Side-chain choices in a minibinder for a prolyl isomerase

The starting design is a helical minibinder of 65 residues, modelled against a peptidyl-prolyl cis-trans isomerase from Geodermatophilaceae. All structures and binding effects here are computed, and none has been measured.

Target: MGEKPEVPASEEPAPDELVVEDVVVGDGAEAVEGTTAEVKYVGAFYETGEEFDSSWNQGEDYTIPVPLGQGRVIPGFEQGIEGMQVGGRRVVTIPSDLGYGPSGQGPIPGDATLVFVIDLVEVVG

Starting design: QSVREVMEEFLSTLSENERNLFYLFFSPQEIEKEGLSEEEKLEILEEEMEYFEEFLEKQKKKKNQ

Predicted starting complex, target first:
């Protein structure tokens, strides 16, 4: 499972495409379209590294089921999970058009570039 | 009743943690697409709210085990 990750601030220009970087490549089942990924995540703003959401706040054993290929979560989050293997951790940098767009939502302002650190805990299906 | 008013009323029934999860499952871009009528936007939102309520019920059962 590992420990809750921290997201660093970035001085680099925000990317205008999805960026996926493996911190840990897992050795288990692969998350593919048609399956459900059980994940843990931290979501933060790209420029500052300030956290706006985290599944870790719900407890060590809490995971979020994400059905892949069904558009049930913001597009960048779903795309970032595809191809992960159980036991893996990815840093997914999401441009606003794959996130919350020009309007934003809740604590997220419009045109925000987001960083999610995602742990794949289990693949079901 | 407007899409905004429906969404705000729904969000008011959720805890802070539940609202954060809803935001992961619903982007405003889904209802900002060109060509959607107000009725179509409400239908999309209502389906998302229903899905999310079912999701929350499943998550509560997992937590109680």

The binder's second helix sets Leu24 among the target's Tyr41, Ile74, Phe77 and Phe116. Its next loop and third helix follow the target loop from Asp97 to Pro107, while its fourth helix lies along the target's Tyr62 to Pro65 and reaches Arg72. Each design below alters the best one so far, called the parent, and substitutions always refer to the binder.

What does Pro28→Tyr + Tyr51→Glu + Phe55→Leu do? Pro28 rests on the target's Ser103 and Gln105, Tyr51 on Arg72, and Phe55 on Ile64 and Pro65. Predicted binding is essentially unchanged, so the parent stays. Tyr28 hydrogen-bonds through its backbone to Gln105, Glu51 forms a salt bridge with Arg72, and Leu55 touches Pro65. Losses elsewhere, including binder Glu32's bond to target Ser103, may offset any gains.

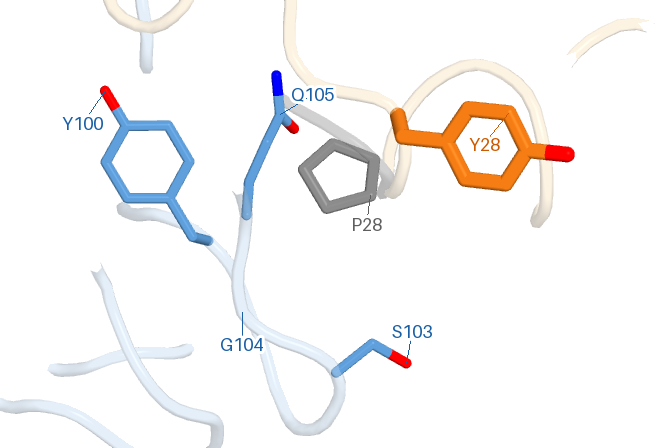
Pro28→Tyr beside Tyr100, Ser103, Gly104 and Gln105, with the old side chain gray, the new one orange and target residues blue. Dashes in these pictures mark polar contacts in a single prediction; the description keeps to bonds found in a majority of the models.

How does Phe55→Leu fare alone, replacing the ring against the target's Ile64 and Pro65? Predicted binding is improved, and this becomes the parent. Leu55 keeps only the Pro65 contact, so a smaller hydrophobic group may simply fit more comfortably. The other two substitutions in the previous design apparently cancelled this benefit between them.

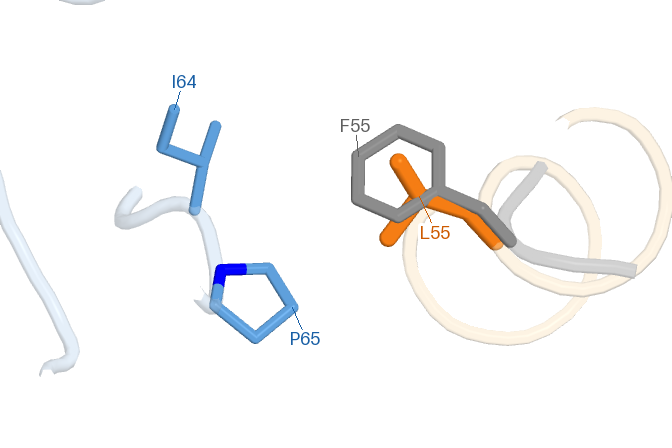
Phe55→Leu beside the target's Ile64 and Pro65.

What happens with Leu21→Phe, where the leucine leans on the target's Ile64? Computed binding goes down sharply. Phe21 still meets Ile64, so the contacts do not explain the drop, though a rigid ring may be too bulky here.

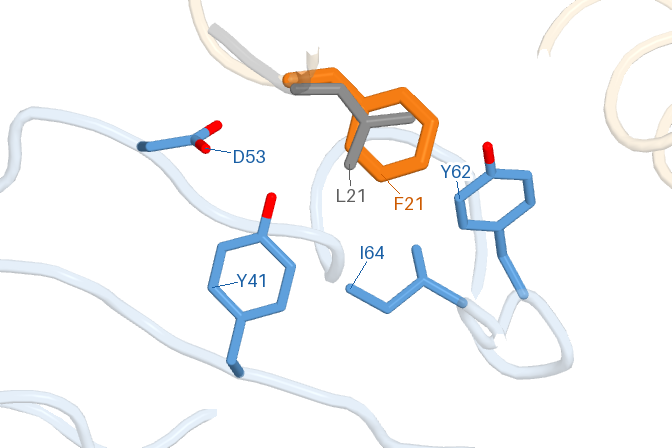
Leu21→Phe with the target's Tyr41, Asp53, Tyr62 and Ile64.

And Asn17→Lys + Asn20→Thr + Glu47→Asp? In the parent, Asn17 touches the target's Gln58, Asn20 touches Asp53, and Glu47 pairs with Arg72. This design is a poorer predicted binder. Thr20 and Asp47 keep their partners, while Lys17 only grazes Asn57 and Gln58. That looser fit may contribute, but the three effects cannot be separated.

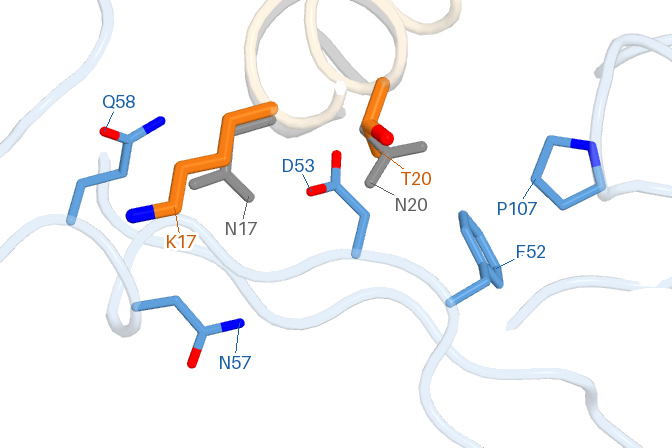
Asn20→Thr and Asn17→Lys near the target's Phe52, Asp53, Asn57 and Gln58.

What comes of Tyr23→Trp + Leu24→Val + Glu47→Ala? Tyr23 lies against the target's Tyr100 and Gln105 to Pro107, Leu24 fills the hydrophobic pocket and shares a backbone hydrogen bond with Ile74, and Glu47 pairs with Arg72. Predicted binding is greatly reduced, and the binder cannot be placed reliably. Valine may underfill the pocket and tryptophan crowd the loop, while alanine cannot form a salt bridge.

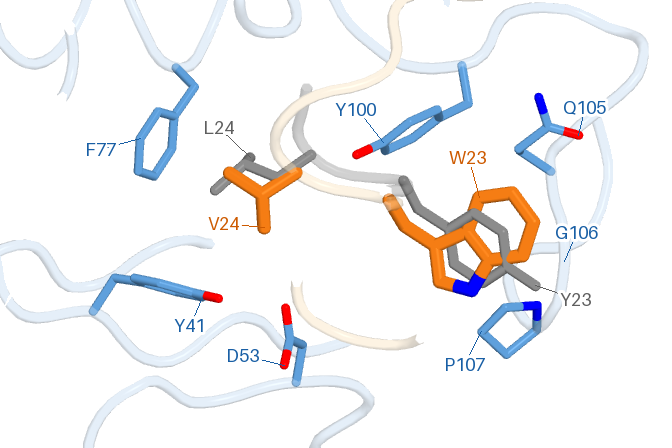
Leu24→Val and Tyr23→Trp with the target's Tyr41, Phe77, Tyr100 and Pro107.

What is the effect of Phe26→Leu, at a loop residue whose backbone hydrogen-bonds to the target's Gln105? Computed binding goes down. Leu26 merely brushes Tyr100 and Gln105, and binder Ser27 loses its bond to target Gly99. The phenylalanine ring may help hold the binder's loop in position.

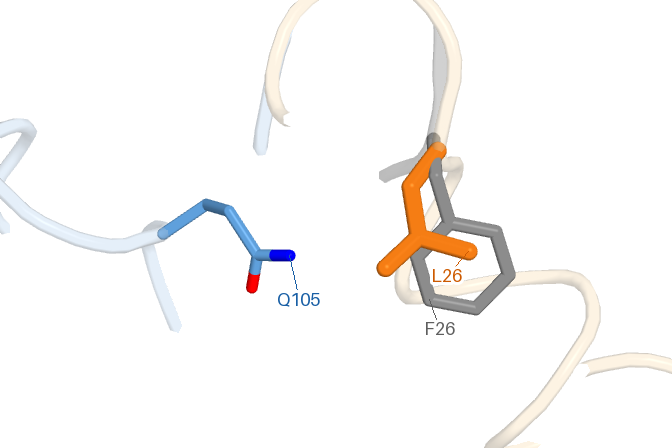
Phe26→Leu beside the target's Gln105.

How about Met7→Lys + Met49→Ile + Lys63→Leu? Neither methionine has a lasting target contact, while Lys63 hydrogen-bonds to the target's Gln58 and lies on Tyr62. The result is a better predicted binder, and all three are carried forward. Lys7 gains a hydrogen bond to Gln105, Leu63 stays on Tyr62, and Ile49 remains out of contact. The added bond and a nonpolar partner for the tyrosine ring are both plausible contributors.

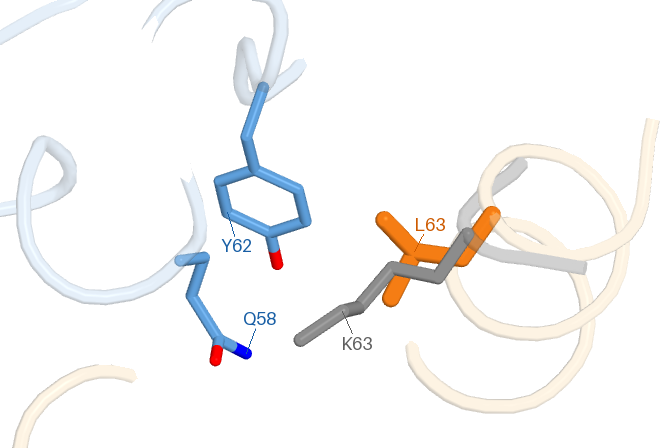
Lys63→Leu beside the target's Gln58 and Tyr62.

Does Glu34→Pro matter, at a loop position with no steady hold on the target? Predicted binding is about the same, and the parent is kept. Pro34 makes no steady contact either, and the loop seems to tolerate its rigidity.

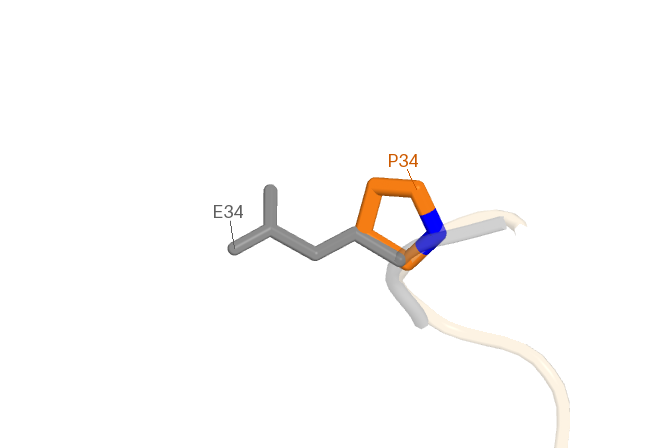
Glu34→Pro, with no target residue near enough to draw.

What follows from Phe26→Pro + Gln59→Met? Phe26's backbone bonds to the target's Gln105, and Gln59 hydrogen-bonds to Tyr62 and the Thr63 backbone. Computed binding goes down steeply. Pro26 only skims Arg72, and Met59 lies on Tyr62, Ile64 and Pro65 without glutamine's hydrogen bonds. Binder Ser27 and Lys62 also lose their bonds to the target backbone, suggesting that extra nonpolar contact does not repay the polar losses.

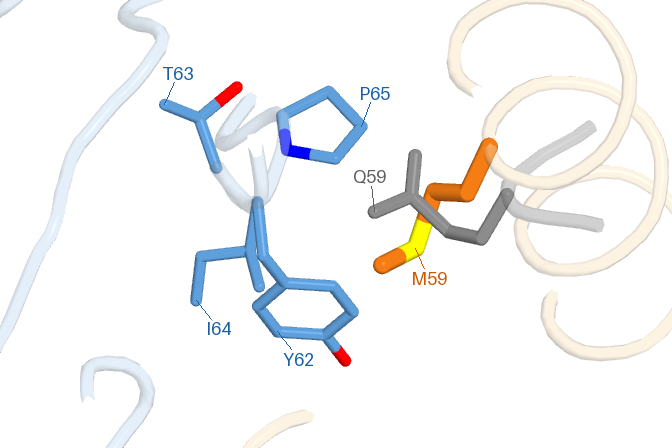
Gln59→Met with the target's Tyr62, Thr63, Ile64 and Pro65.

Where does Asn17→His + Glu47→Trp + Tyr51→Asn lead? Asn17 hydrogen-bonds to the target's Gln58, while Glu47 and Tyr51 engage Arg72. This is a much poorer predicted binder. His17 finds hydrogen bonds to Asp53 and Tyr62, but Trp47 has no steady partner and Asn51 scarcely reaches Arg72. Depriving the arginine of both an acid and an aromatic face is a likely cost, as is the loss of binder Ser27's bond to target Gly99.

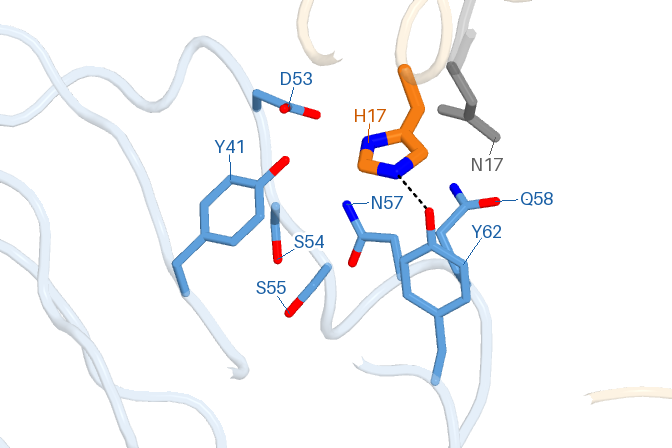
Asn17→His among the target's Asp53, Asn57, Gln58 and Tyr62.

What about Tyr23→Ile + Leu24→Phe + Phe26→Tyr? Tyr23 lines the target's Gln105 to Pro107, Leu24 occupies the pocket, and Phe26 bonds to Gln105. Predicted binding is reduced by a wide margin. Phe24 leaves its pocket partners for Phe52, Asp53, Pro107 and Ile108 and loses the backbone bond with Ile74. Ile23 contacts only Gln105, and Tyr26 bonds to the Pro65 backbone. The segment seems to have reseated, perhaps because the pocket suits leucine better than a ring.

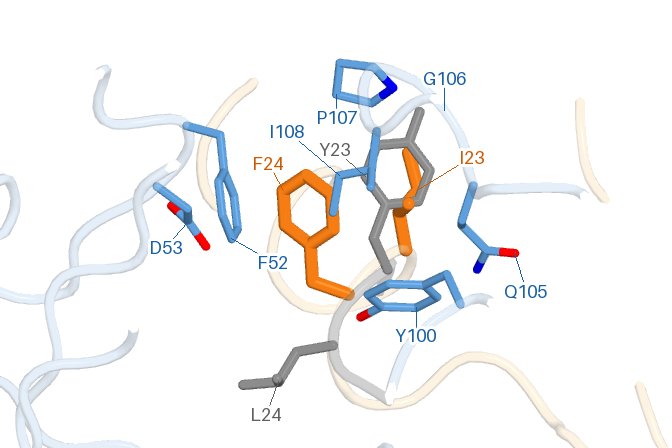
Leu24→Phe and Tyr23→Ile with the target's Phe52, Asp53, Gln105, Pro107 and Ile108.

How does Glu32→Asp + Tyr51→Phe + Lys62→Arg compare? Glu32 hydrogen-bonds to the target's Ser103, Tyr51 rests on Arg72, and Lys62 engages Glu38 and the Thr63 backbone. Computed binding goes down. Arg62 keeps both interactions and Phe51 adds contact with Pro67, but Asp32 hardly reaches Ser103. The shorter acid is the most visible suspect, though it is not tested alone.

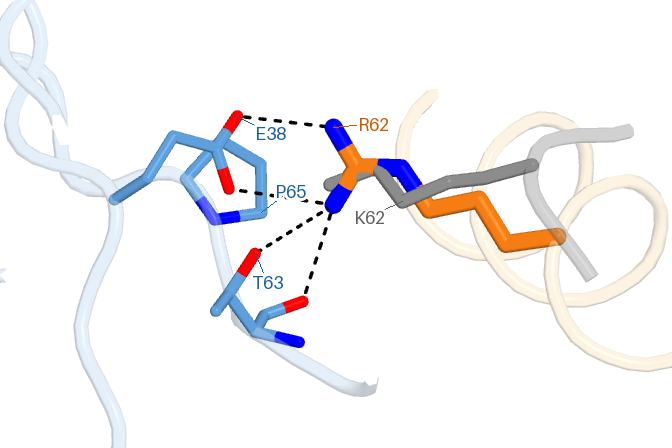
Lys62→Arg with the target's Glu38, Thr63 and Pro65.

What does Ser27→Trp + Lys62→Gly bring? Ser27 hydrogen-bonds to the target's Gly99 backbone, and Lys62 holds Glu38 and Thr63. Predicted binding is reduced. Trp27 spreads over Arg72 to Pro75 and Tyr100, while Gly62 loses steady contact and binder Gln59 lets go of its bond to target Tyr62. The new packing apparently cannot replace these polar links, and glycine may also loosen the helix.

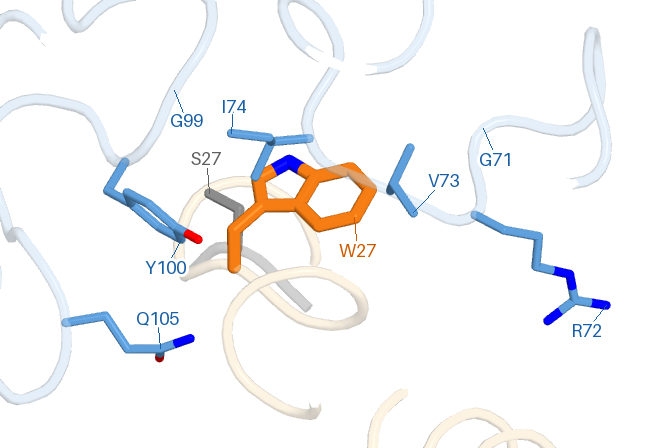
Ser27→Trp among the target's Arg72, Val73, Ile74, Gly99 and Tyr100.

And Phe25→Leu + Pro28→Leu, where Phe25 covers the target's Arg72 and Val73, and Pro28 meets Ser103 and Gln105? The design is a far poorer predicted binder. Leu25 now touches Ile64, Val66 and Val73, and Leu28 has no lasting contact. Binder Ser27 switches from Gly99 to the Arg72 backbone and Phe26 releases Gln105, suggesting that the binder's loop slides out of place.

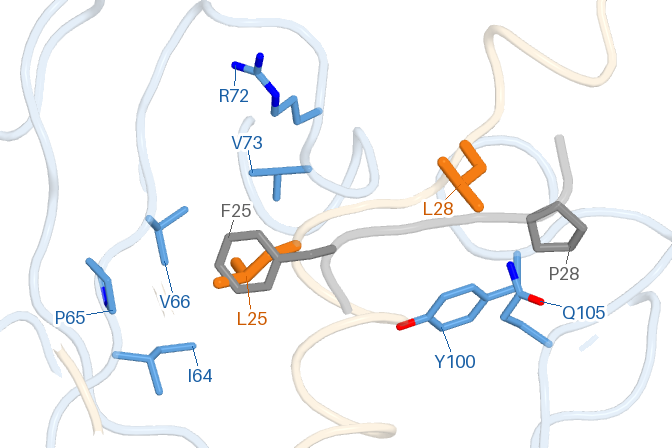
Phe25→Leu and Pro28→Leu with the target's Ile64, Val66, Arg72, Val73 and Gln105.

What results from Tyr23→Lys + Pro28→Ile + Gln59→Pro? Tyr23 and Pro28 flank the target loop around Gln105, and Gln59 bonds to Tyr62 and Thr63. Computed binding goes down heavily, with no dependable placement of the binder. Lysine lacks tyrosine's flat face and proline tends to break a helix, but neither can be singled out.

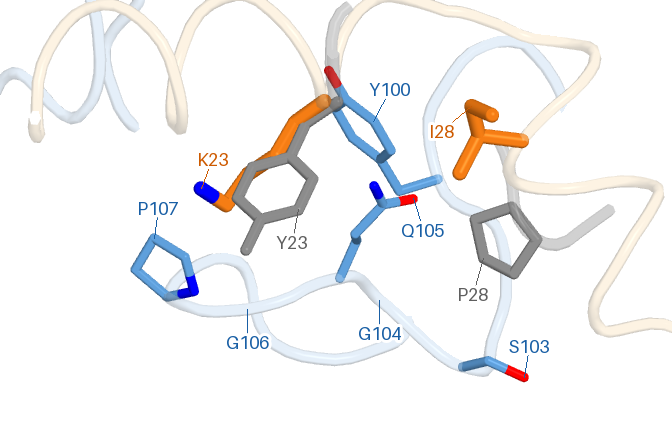
Tyr23→Lys and Pro28→Ile along the target's Tyr100 and Ser103 to Pro107.

Does Ser2→Asn + Lys60→Arg make a difference, given that neither old residue steadily touches the target? Predicted binding is improved, and this design becomes the parent. The new residues make no steady contact either, so the interface offers no explanation. An effect on the binder's own fold is possible.

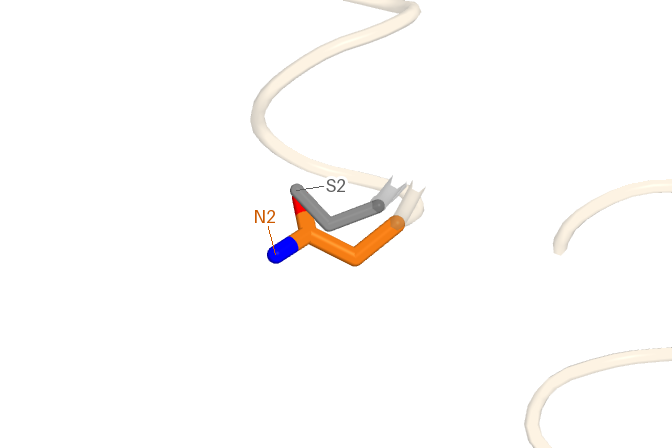
Ser2→Asn, with no target residue within drawing range.

What does Phe26→Asn do at the residue whose backbone bonds to the target's Gln105? It gives a poorer predicted binder. Asn26 keeps that bond, yet binder Pro28 slips off Gln105 and Gln29 loses its packing against Tyr100 and Gly101. As with leucine, this suggests that the ring helps position its neighbours.

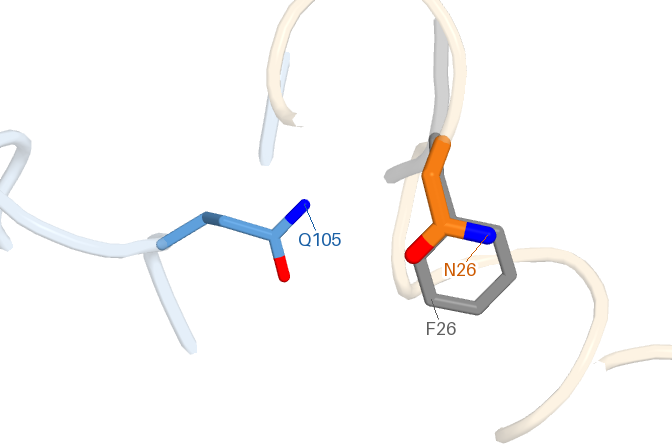
Phe26→Asn next to the target's Gln105.

The best design overall carries Ser2→Asn + Met7→Lys + Met49→Ile + Phe55→Leu + Lys60→Arg + Lys63→Leu. It is a much better predicted binder than the start, with a confidently modelled interface.

Final design: QNVREVKEEFLSTLSENERNLFYLFFSPQEIEKEGLSEEEKLEILEEEIEYFEELLEKQRKKLNQ

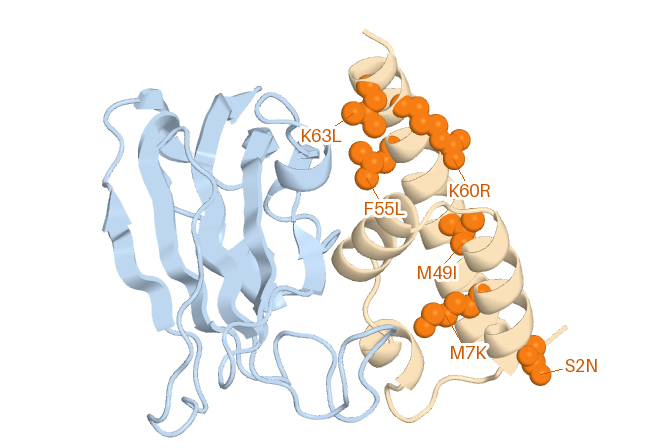
The final complex, with the target pale blue, the binder pale orange and side chains that differ from the start as orange spheres.

So what does this target want? The predictions favor keeping the binder's central segment: Leu21 against target Ile64, Leu24 in the hydrophobic pocket, aromatic rings at 23, 25 and 26, and Ser27, Pro28, Gln29 and Glu32 along the target's Asp97 to Gln105 loop. They also favor acids at 47 and 48 with Tyr51 around target Arg72, a hydrogen-bonding Gln59 at Tyr62 and Thr63, and a positive charge at 62 facing Glu38. Leucine is preferred to phenylalanine at 55, and Lys7 and Leu63 belong to a favorable combination. Only positions 21, 26, 34 and 55 are varied alone, so the other preferences are less certain. The predictions argue against a ring at 21, resizing Leu24, replacing Phe26, and trading polar links for hydrophobic bulk.